The target is a DUF4442 domain-containing protein from Saprospirales, possibly just one domain of it. Its site is a helical face with neighboring strands and loops, and the binder is a nanobody.

Target sequence: MPQATTDTDTSNAAQSLSLTAFIQNLNTPWKLCLYFFRHLPSCWFWGVRVKECTPDKAVVAIPFSWRTQNPFRSTYFAALAGAAELSTGLMAMIAIQDKGRISMLITGMEMKYLRKATGLTIFTCEEGPAIHAAVQRAIETGLGQEVRVHTTGSDADGDVVCEAWFTWSFKRKVQK

Starting nanobody: EVQLVESGGGLVQAGGSLRLSCVASGITLDNNYNAWYRQPPGNERDWVATIHKSSTYYADSVKGRFTVSRDNAKNTLYLQMNSLEPEDTATYYCWDSKERIWGQGTLVTVSS

Here is the predicted structure of the unmutated complex.
């Protein structure tokens, strides 16, 4: 059946942790660093950090550094996209906790680069309720459900340097 | 200009009941996913209940005590809270899925 095999193996971790403990782990820098090193080494390499993560909101930062630069002395577009995606994916992982086996998958993205990102870029996504509602729809219907969510990347002064939209798909896995 | 306005909060004794209202303007709530959230003092905002059409969903901590409902004629979302406990003390917010907006919140304090 489509797309179920592309999931991260979040079901084992989710079944072993309460929701509160899961959120606490996401907000614990050394545990998240270990998770990135093992399971998402691109974000580890780029030095991506989670500043805040709750069921409603995620704040994710990516530095400008030798590891994240492009040849034009700004942050590589894919590194920005990776941090942007994480700011939405953290809340998706929270939303599926303790809900049985639910796959989560990005099916589309759009990104607009408005200014060169030459320093720390901070992605803020406040669309946790929309993600939660999509997971509820997937449980209710038994069908794949999509939600398009928005995240904004700002520099240290609060000026917007980019915006991104990610379409997340959720589906309850059928046990075979 | 779309907005959600919560009301009905206040001080109530443990074991009591309270009904919260959320009046929508500039948007029709019909067929939307609408939800109640609460933020206890000094804590994160937690999901409470969701309604979509005739389907209702509740957080484990409130099942059997709280009832979410919607009156389409009045464009109003309700939360009936029974058997209130001090742990239910929080600012309660309503949320709409179509516009992805919050109300301003209404404070509920459960004493004794």
């Amino acid at each position: 059946m489509p797309q179920a095999t592309t999931d991260t193996d979040t079901s084992n971790a989710a079944q072993s942790l309460s929701l509160t403990a899961f959120i606490q782990n996401l907000n614990t820098p050394w545990k998240l660093c270990l998770y990135f090193f093992r399971h998402l080494p691109s974000c580890w390499f780029w030095g991506v950090r989670v500043k805040e993560c709750t069921p409603d909101k995620a704040v994710v930062a990516i530095p400008f550094s030798w590891r994240t630069q492009n040849p034009f002395r700004s942050t590589y577009f894919a590194a920005l996209a990776g941090a942007a995606e994480l700011s939405t994916g953290l809340m998706a992982m929270i939303a599926i906790q303790d809900k049985g086996r639910i796959s989560m998958l990005i099916t589309g993205m759009e990104m607009k680069y408005l200014r060169k990102a030459t320093g720390l870029t901070i992605f803020t996504c406040e669309e946790g309720p929309a993600i939660h509602a999509a997971v509820q729809r997937a449980i209710e219907t038994g069908l794949g459900q999509e939600v398009r969510v928005h995240t904004t990347g700002s520099d240290a002064d609060g000026d917007v340097v980019c915006e991104a939209w990610f379409t997340w798909s959720f589906k309850r896995k059928v046990q075979k | 200009e779309v907005q959600l306005v919560e009301s009905g909060g206040g001080l109530v004794q443990a074991g009591g009941s309270l009904r919260l209202s959320c009046v929508a303007s500039g948007i029709t709530l019909d067929n939307n996913y609408n939800a109640w959230y609460r933020q206890p003092p000094g804590n994160e905002r937690d999901w409470v209940a969701t309604i979509h059409k005739s389907s209702t969903y509740y957080a484990d901590s409130v099942k059997g005590r709280f009832t979410v409902s919607r009156d389409n004629a009045k464009n109003t979302l309700y939360l009936q809270m029974n058997s209130l406990e001090p742990e239910d003390t929080a600012t309660y917010y309503c949320w709409d899925s179509k516009e992805r907006i919050w109300g301003q919140g209404t404070l509920v304090t459960v004493s004794s």

All structures and binding outcomes here are computed predictions, not measurements. Numbering runs sequentially along each chain rather than by an antibody scheme.

The target helix presents residues from Pro129 to Glu140, with Thr54, Asp56, Glu127 and Arg148 nearby. Each variant is made from the working design, the best so far, which begins as the starting nanobody.

Problem: Is H52R/Y57F predicted to raise affinity?

Solution: No, predicted affinity falls sharply. In the binder's CDR2, His52 only grazes target Glu140, while Tyr57 lies against Gln136 and hydrogen-bonds to Glu140. Phenylalanine cannot make that bond, and arginine adds length and charge. The variant cannot be placed reliably, and neither mutation can be blamed alone.

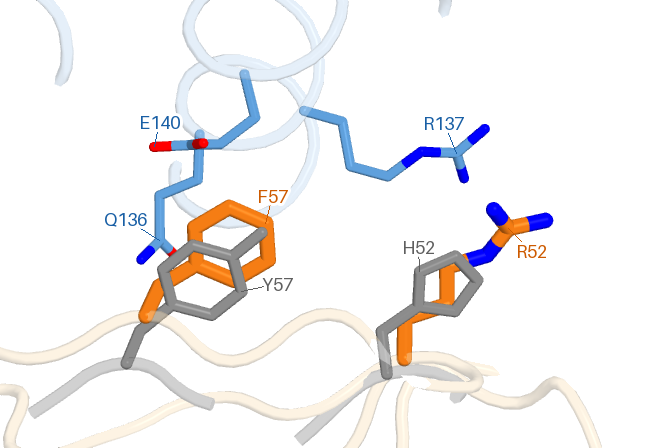
H52R/Y57F is shown with old side chains gray, new ones orange, and target Gln136, Arg137 and Glu140 blue. Throughout, dashed lines are the polar contacts of just the one model drawn; only those that persist from model to model count as bonds in the text.

Problem: After H52M, is the binder expected to attach better?

Solution: Yes, it is predicted to attach far better. Where histidine hardly reaches the target, Met52 rests against its Gln136, Arg137 and Glu140, plausibly because a flexible, nonpolar chain fits along their aliphatic stems. The binder shifts, and its Tyr33 trades contacts with target Arg137 and Glu140 for a hydrogen bond to Gln136. H52M joins the working design.

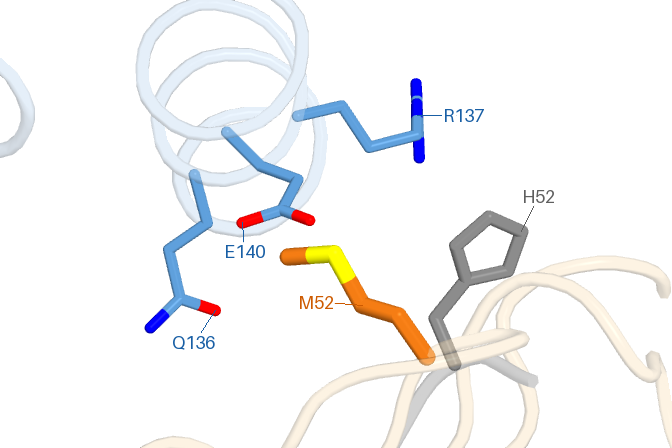
H52M is shown near target Gln136, Arg137 and Glu140, with the old binder laid onto the new pose.

Problem: What is the call on Y33F: keep, cut, or indifferent?

Solution: Cut; predicted binding worsens greatly. Binder Tyr33, in CDR1, touches target Ala133 and hydrogen-bonds to Gln136. With only the hydroxyl removed, no dependable pose emerges, suggesting that this polar link matters.

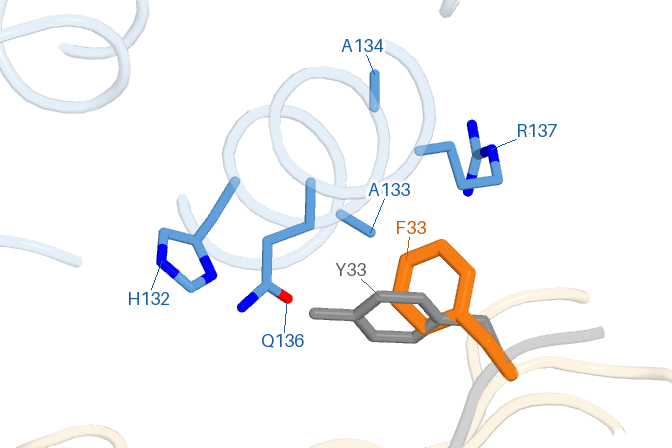
Y33F is overlaid on the earlier pose near target Ala133, Gln136 and Arg137.

Problem: For W95R, in which direction, if any, does predicted binding move?

Solution: Steeply downward. Binder Trp95, in CDR3, covers target Pro129, Ala130 and Ala133. The arginine variant has no clear placement, probably because a charged chain is a poor substitute for a broad ring on this nonpolar patch.

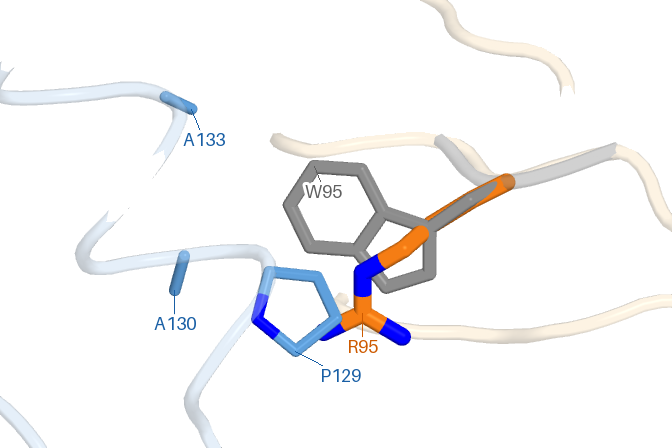
W95R is overlaid on the earlier pose near target Pro129, Ala130 and Ala133.

Problem: Is Y33V a predicted gain-of-affinity mutation?

Solution: No, computed affinity drops heavily, and the binder's position becomes uncertain. Short, nonpolar valine cannot reproduce tyrosine's hydrogen bond to target Gln136 and may not reach Ala133.

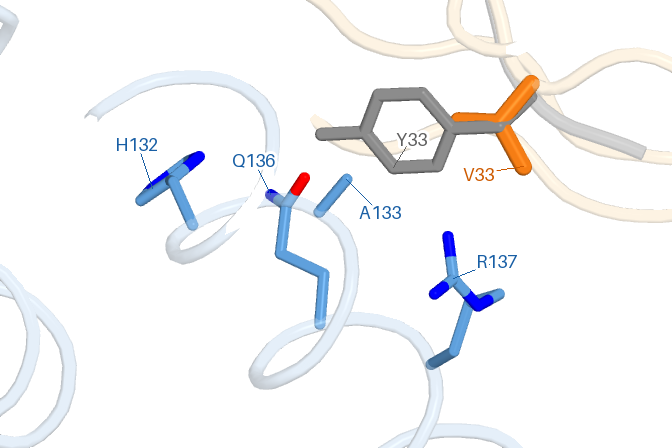
Y33V is overlaid on the earlier pose beside target His132, Ala133, Gln136 and Arg137.

Problem: Does the modelled binder attach better after M52F?

Solution: No, it is predicted to attach much less well. Binder Met52 lies along target Gln136, Arg137 and Glu140, whereas Phe52 keeps no lasting contact. Being hydrophobic seems insufficient: a rigid ring may not settle where methionine can bend to fit.

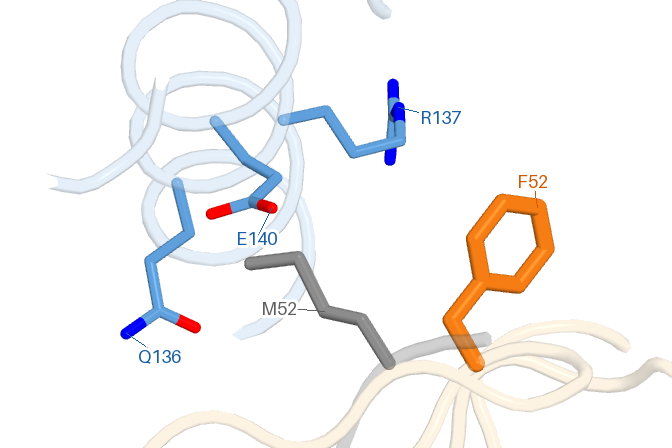
M52F is shown with target Gln136, Arg137 and Glu140.

Problem: Keep, cut, or indifferent for Y57F/R100D?

Solution: Cut; modelled binding is far worse. Binder Arg100, in CDR3, forms a salt bridge with target Glu127 and a hydrogen bond to the Arg148 backbone. Aspartate would likely repel Glu127, while binder Phe57 lacks the hydroxyl that bonds to target Glu140. No trustworthy pose results, and the two effects cannot be separated.

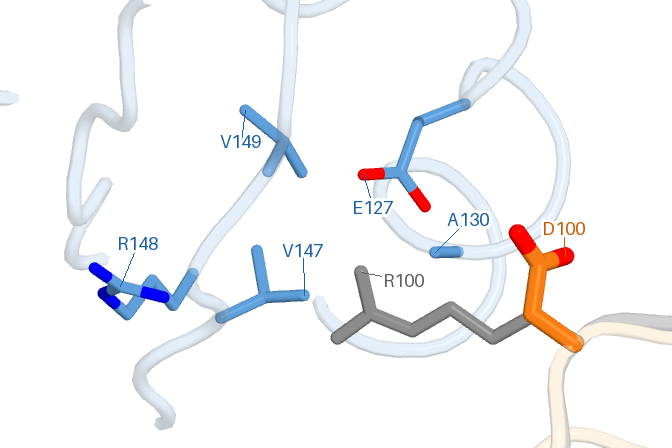
R100D is overlaid on the earlier pose near target Glu127, Ala130 and Arg148.

Problem: Which way, if either, does W95L move computed binding?

Solution: Far downward. Leucine keeps the position nonpolar, yet the complex is no longer well defined. Spanning target Pro129, Ala130 and Ala133 appears to take tryptophan's large, flat surface.

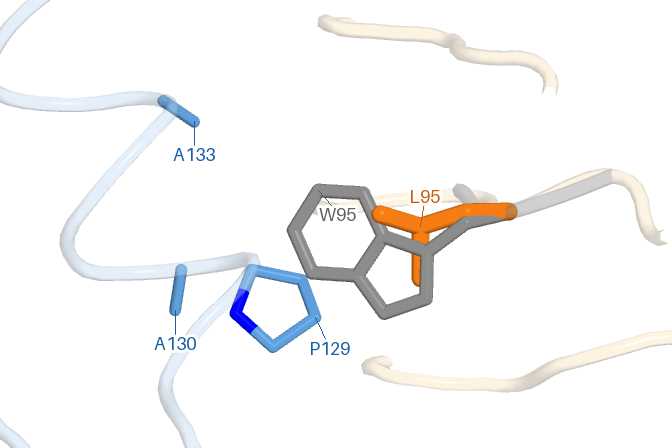
W95L is overlaid on the earlier pose beside target Pro129, Ala130 and Ala133.

Problem: Is N32D expected to bring a gain in affinity?

Solution: No, predicted affinity is about unchanged. Binder Asn32, in CDR1, has no persistent target contact, while Asp32 forms a salt bridge with target Arg137. The cost of drawing both charges away from water may offset their attraction. The working design retains Asn32.

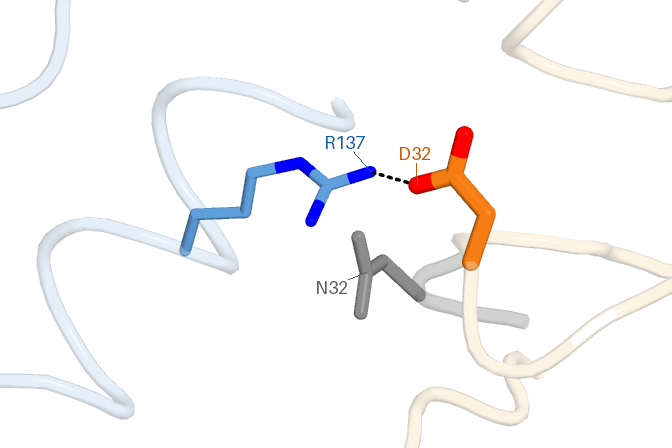
N32D is shown with target Arg137.

Problem: After Y33S/T56S, is attachment predicted to improve?

Solution: No, predicted attachment is much poorer, with no reliable pose. Binder Ser33 is probably too short to replace tyrosine against target Ala133 and Gln136. Binder Thr56, in CDR2, has no regular target partner, but its mutation may also contribute.

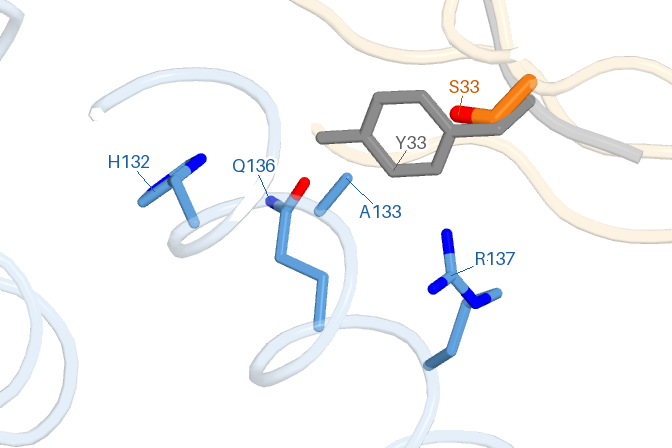
Y33S is overlaid on the earlier pose near target His132, Ala133, Gln136 and Arg137.

Problem: What is the verdict on Y57L: keep, cut, or indifferent?

Solution: Keep; predicted binding improves. Binder Tyr57 touches and hydrogen-bonds to target Glu140, whereas Leu57 leans on Gln136. That bond is therefore dispensable with leucine here, perhaps because a compact aliphatic group fits the helix more closely. The working design now carries H52M/Y57L.

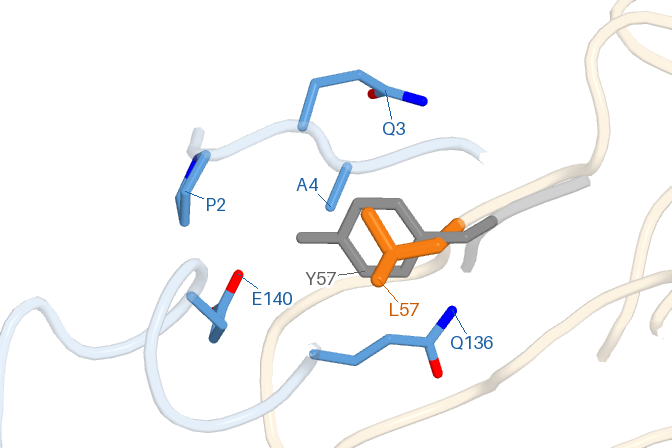
Y57L is shown with target residues including Gln136 and Glu140.

Problem: For Y58W/R100Y, what is the direction of any predicted change in binding?

Solution: Downward, by a wide margin. Binder Tyr100 cannot form arginine's salt bridge with target Glu127, and Trp58 enlarges a CDR2 position that has no consistent target contact. The lost charge is a plausible cause, but the variant's placement is uncertain and neither mutation is tested alone.

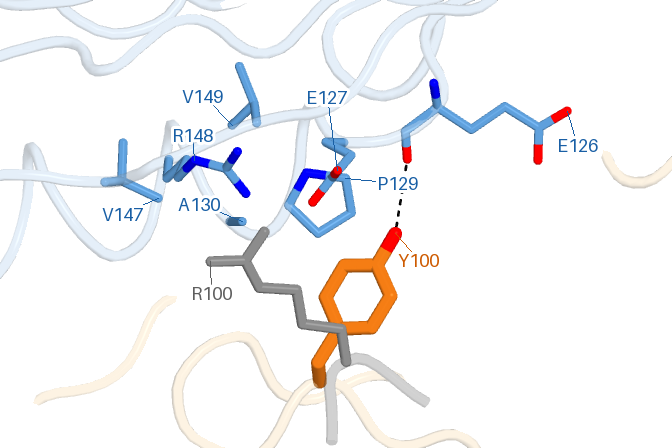
R100Y is shown with target Glu127, Pro129, Ala130 and Arg148.

Problem: Does S54L increase computed affinity?

Solution: No, it greatly reduces predicted affinity. Binder Ser54, in CDR2, makes no sustained target contact, yet the leucine variant cannot be positioned with confidence. The contacts do not explain this loss.

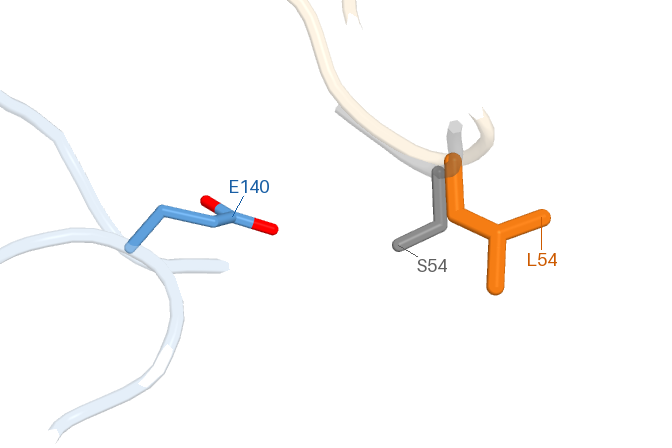
S54L is overlaid on the earlier pose near target Glu140.

Problem: With N31D/Y33Q, is the binder expected to attach better than before?

Solution: Yes, it is predicted to attach better. Like tyrosine, binder Gln33 touches target Ala133 and hydrogen-bonds to Gln136. It also lies against Arg137 and bonds to both that residue and the Ala133 backbone, as suits an amide that can donate and accept hydrogen bonds. Binder Thr50 gains contact with target Gln136, while binder position 31 has no steady partner before or after. Both mutations enter the working design, though this comparison cannot divide the credit.

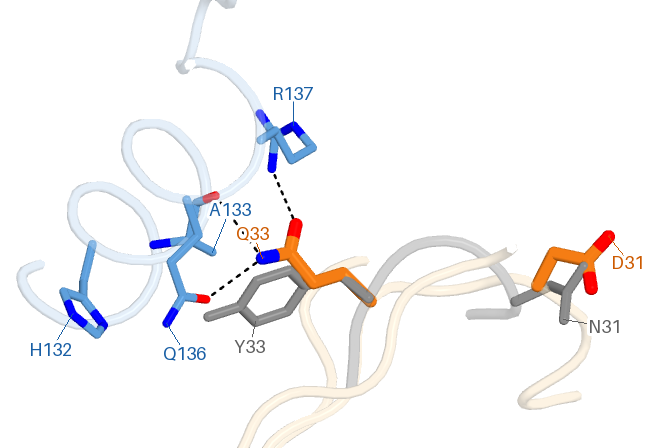
N31D/Y33Q is shown with target His132, Ala133, Gln136 and Arg137.

Problem: Keep, cut, or indifferent for Q33Y?

Solution: Cut; predicted binding worsens. Binder Tyr33 still meets target Ala133 and Gln136 but lacks the bonds to Arg137 and the Ala133 backbone. Binder Arg100 also loses its packing against target Glu127. Because binder Asp31 stays in place, this reversal shows that Gln33 itself contributes to the predicted gain.

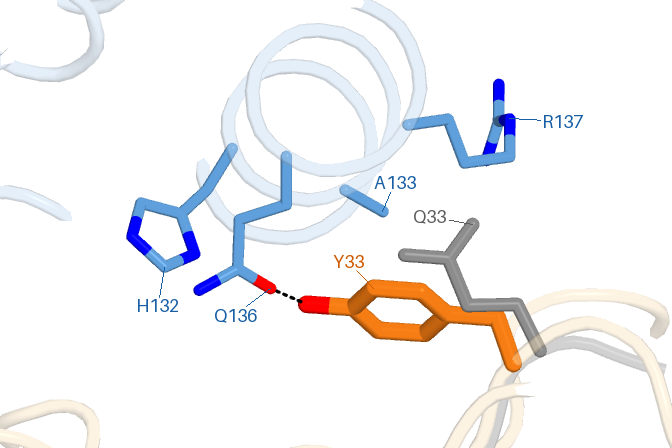
Q33Y is shown with target His132, Ala133, Gln136 and Arg137.

The best design overall carries N31D/Y33Q/H52M/Y57L. It has a confidently modelled interface and is predicted to bind far better than the start.

Final nanobody: EVQLVESGGGLVQAGGSLRLSCVASGITLDDNQNAWYRQPPGNERDWVATIMKSSTLYADSVKGRFTVSRDNAKNTLYLQMNSLEPEDTATYYCWDSKERIWGQGTLVTVSS

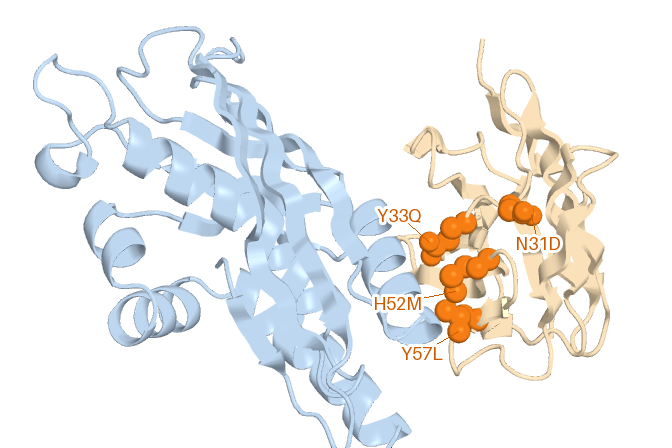
The final complex shows the target in pale blue and the binder in pale orange, with the N31D/Y33Q/H52M/Y57L side chains as orange spheres.

Against this target, the predictions favor a broad aromatic ring, binder Trp95, over target Pro129, Ala130 and Ala133. Farther along the helix, around target Gln136, Arg137 and Glu140, they favor a hydrogen-bonding glutamine at binder position 33, a flexible methionine at 52 and a compact leucine at 57. A positive charge at binder position 100 appears to suit target Glu127, although that position is only ever mutated alongside another.

Unmutated binder residues complete the modelled interface. Tyr37 and Trp102 meet target Pro129, Trp47 meets target His132 and Gln136, and Glu44 meets target Thr54. Binder Thr50 and Ser55 hydrogen-bond to target Gln136 and Glu140 respectively, and binder Arg45 pairs with target Asp56.

On the binder, the predictions disfavor arginine or leucine at 95, phenylalanine or valine at 33, phenylalanine at 52 and leucine at 54. They show no clear reward for an extra salt bridge from position 32.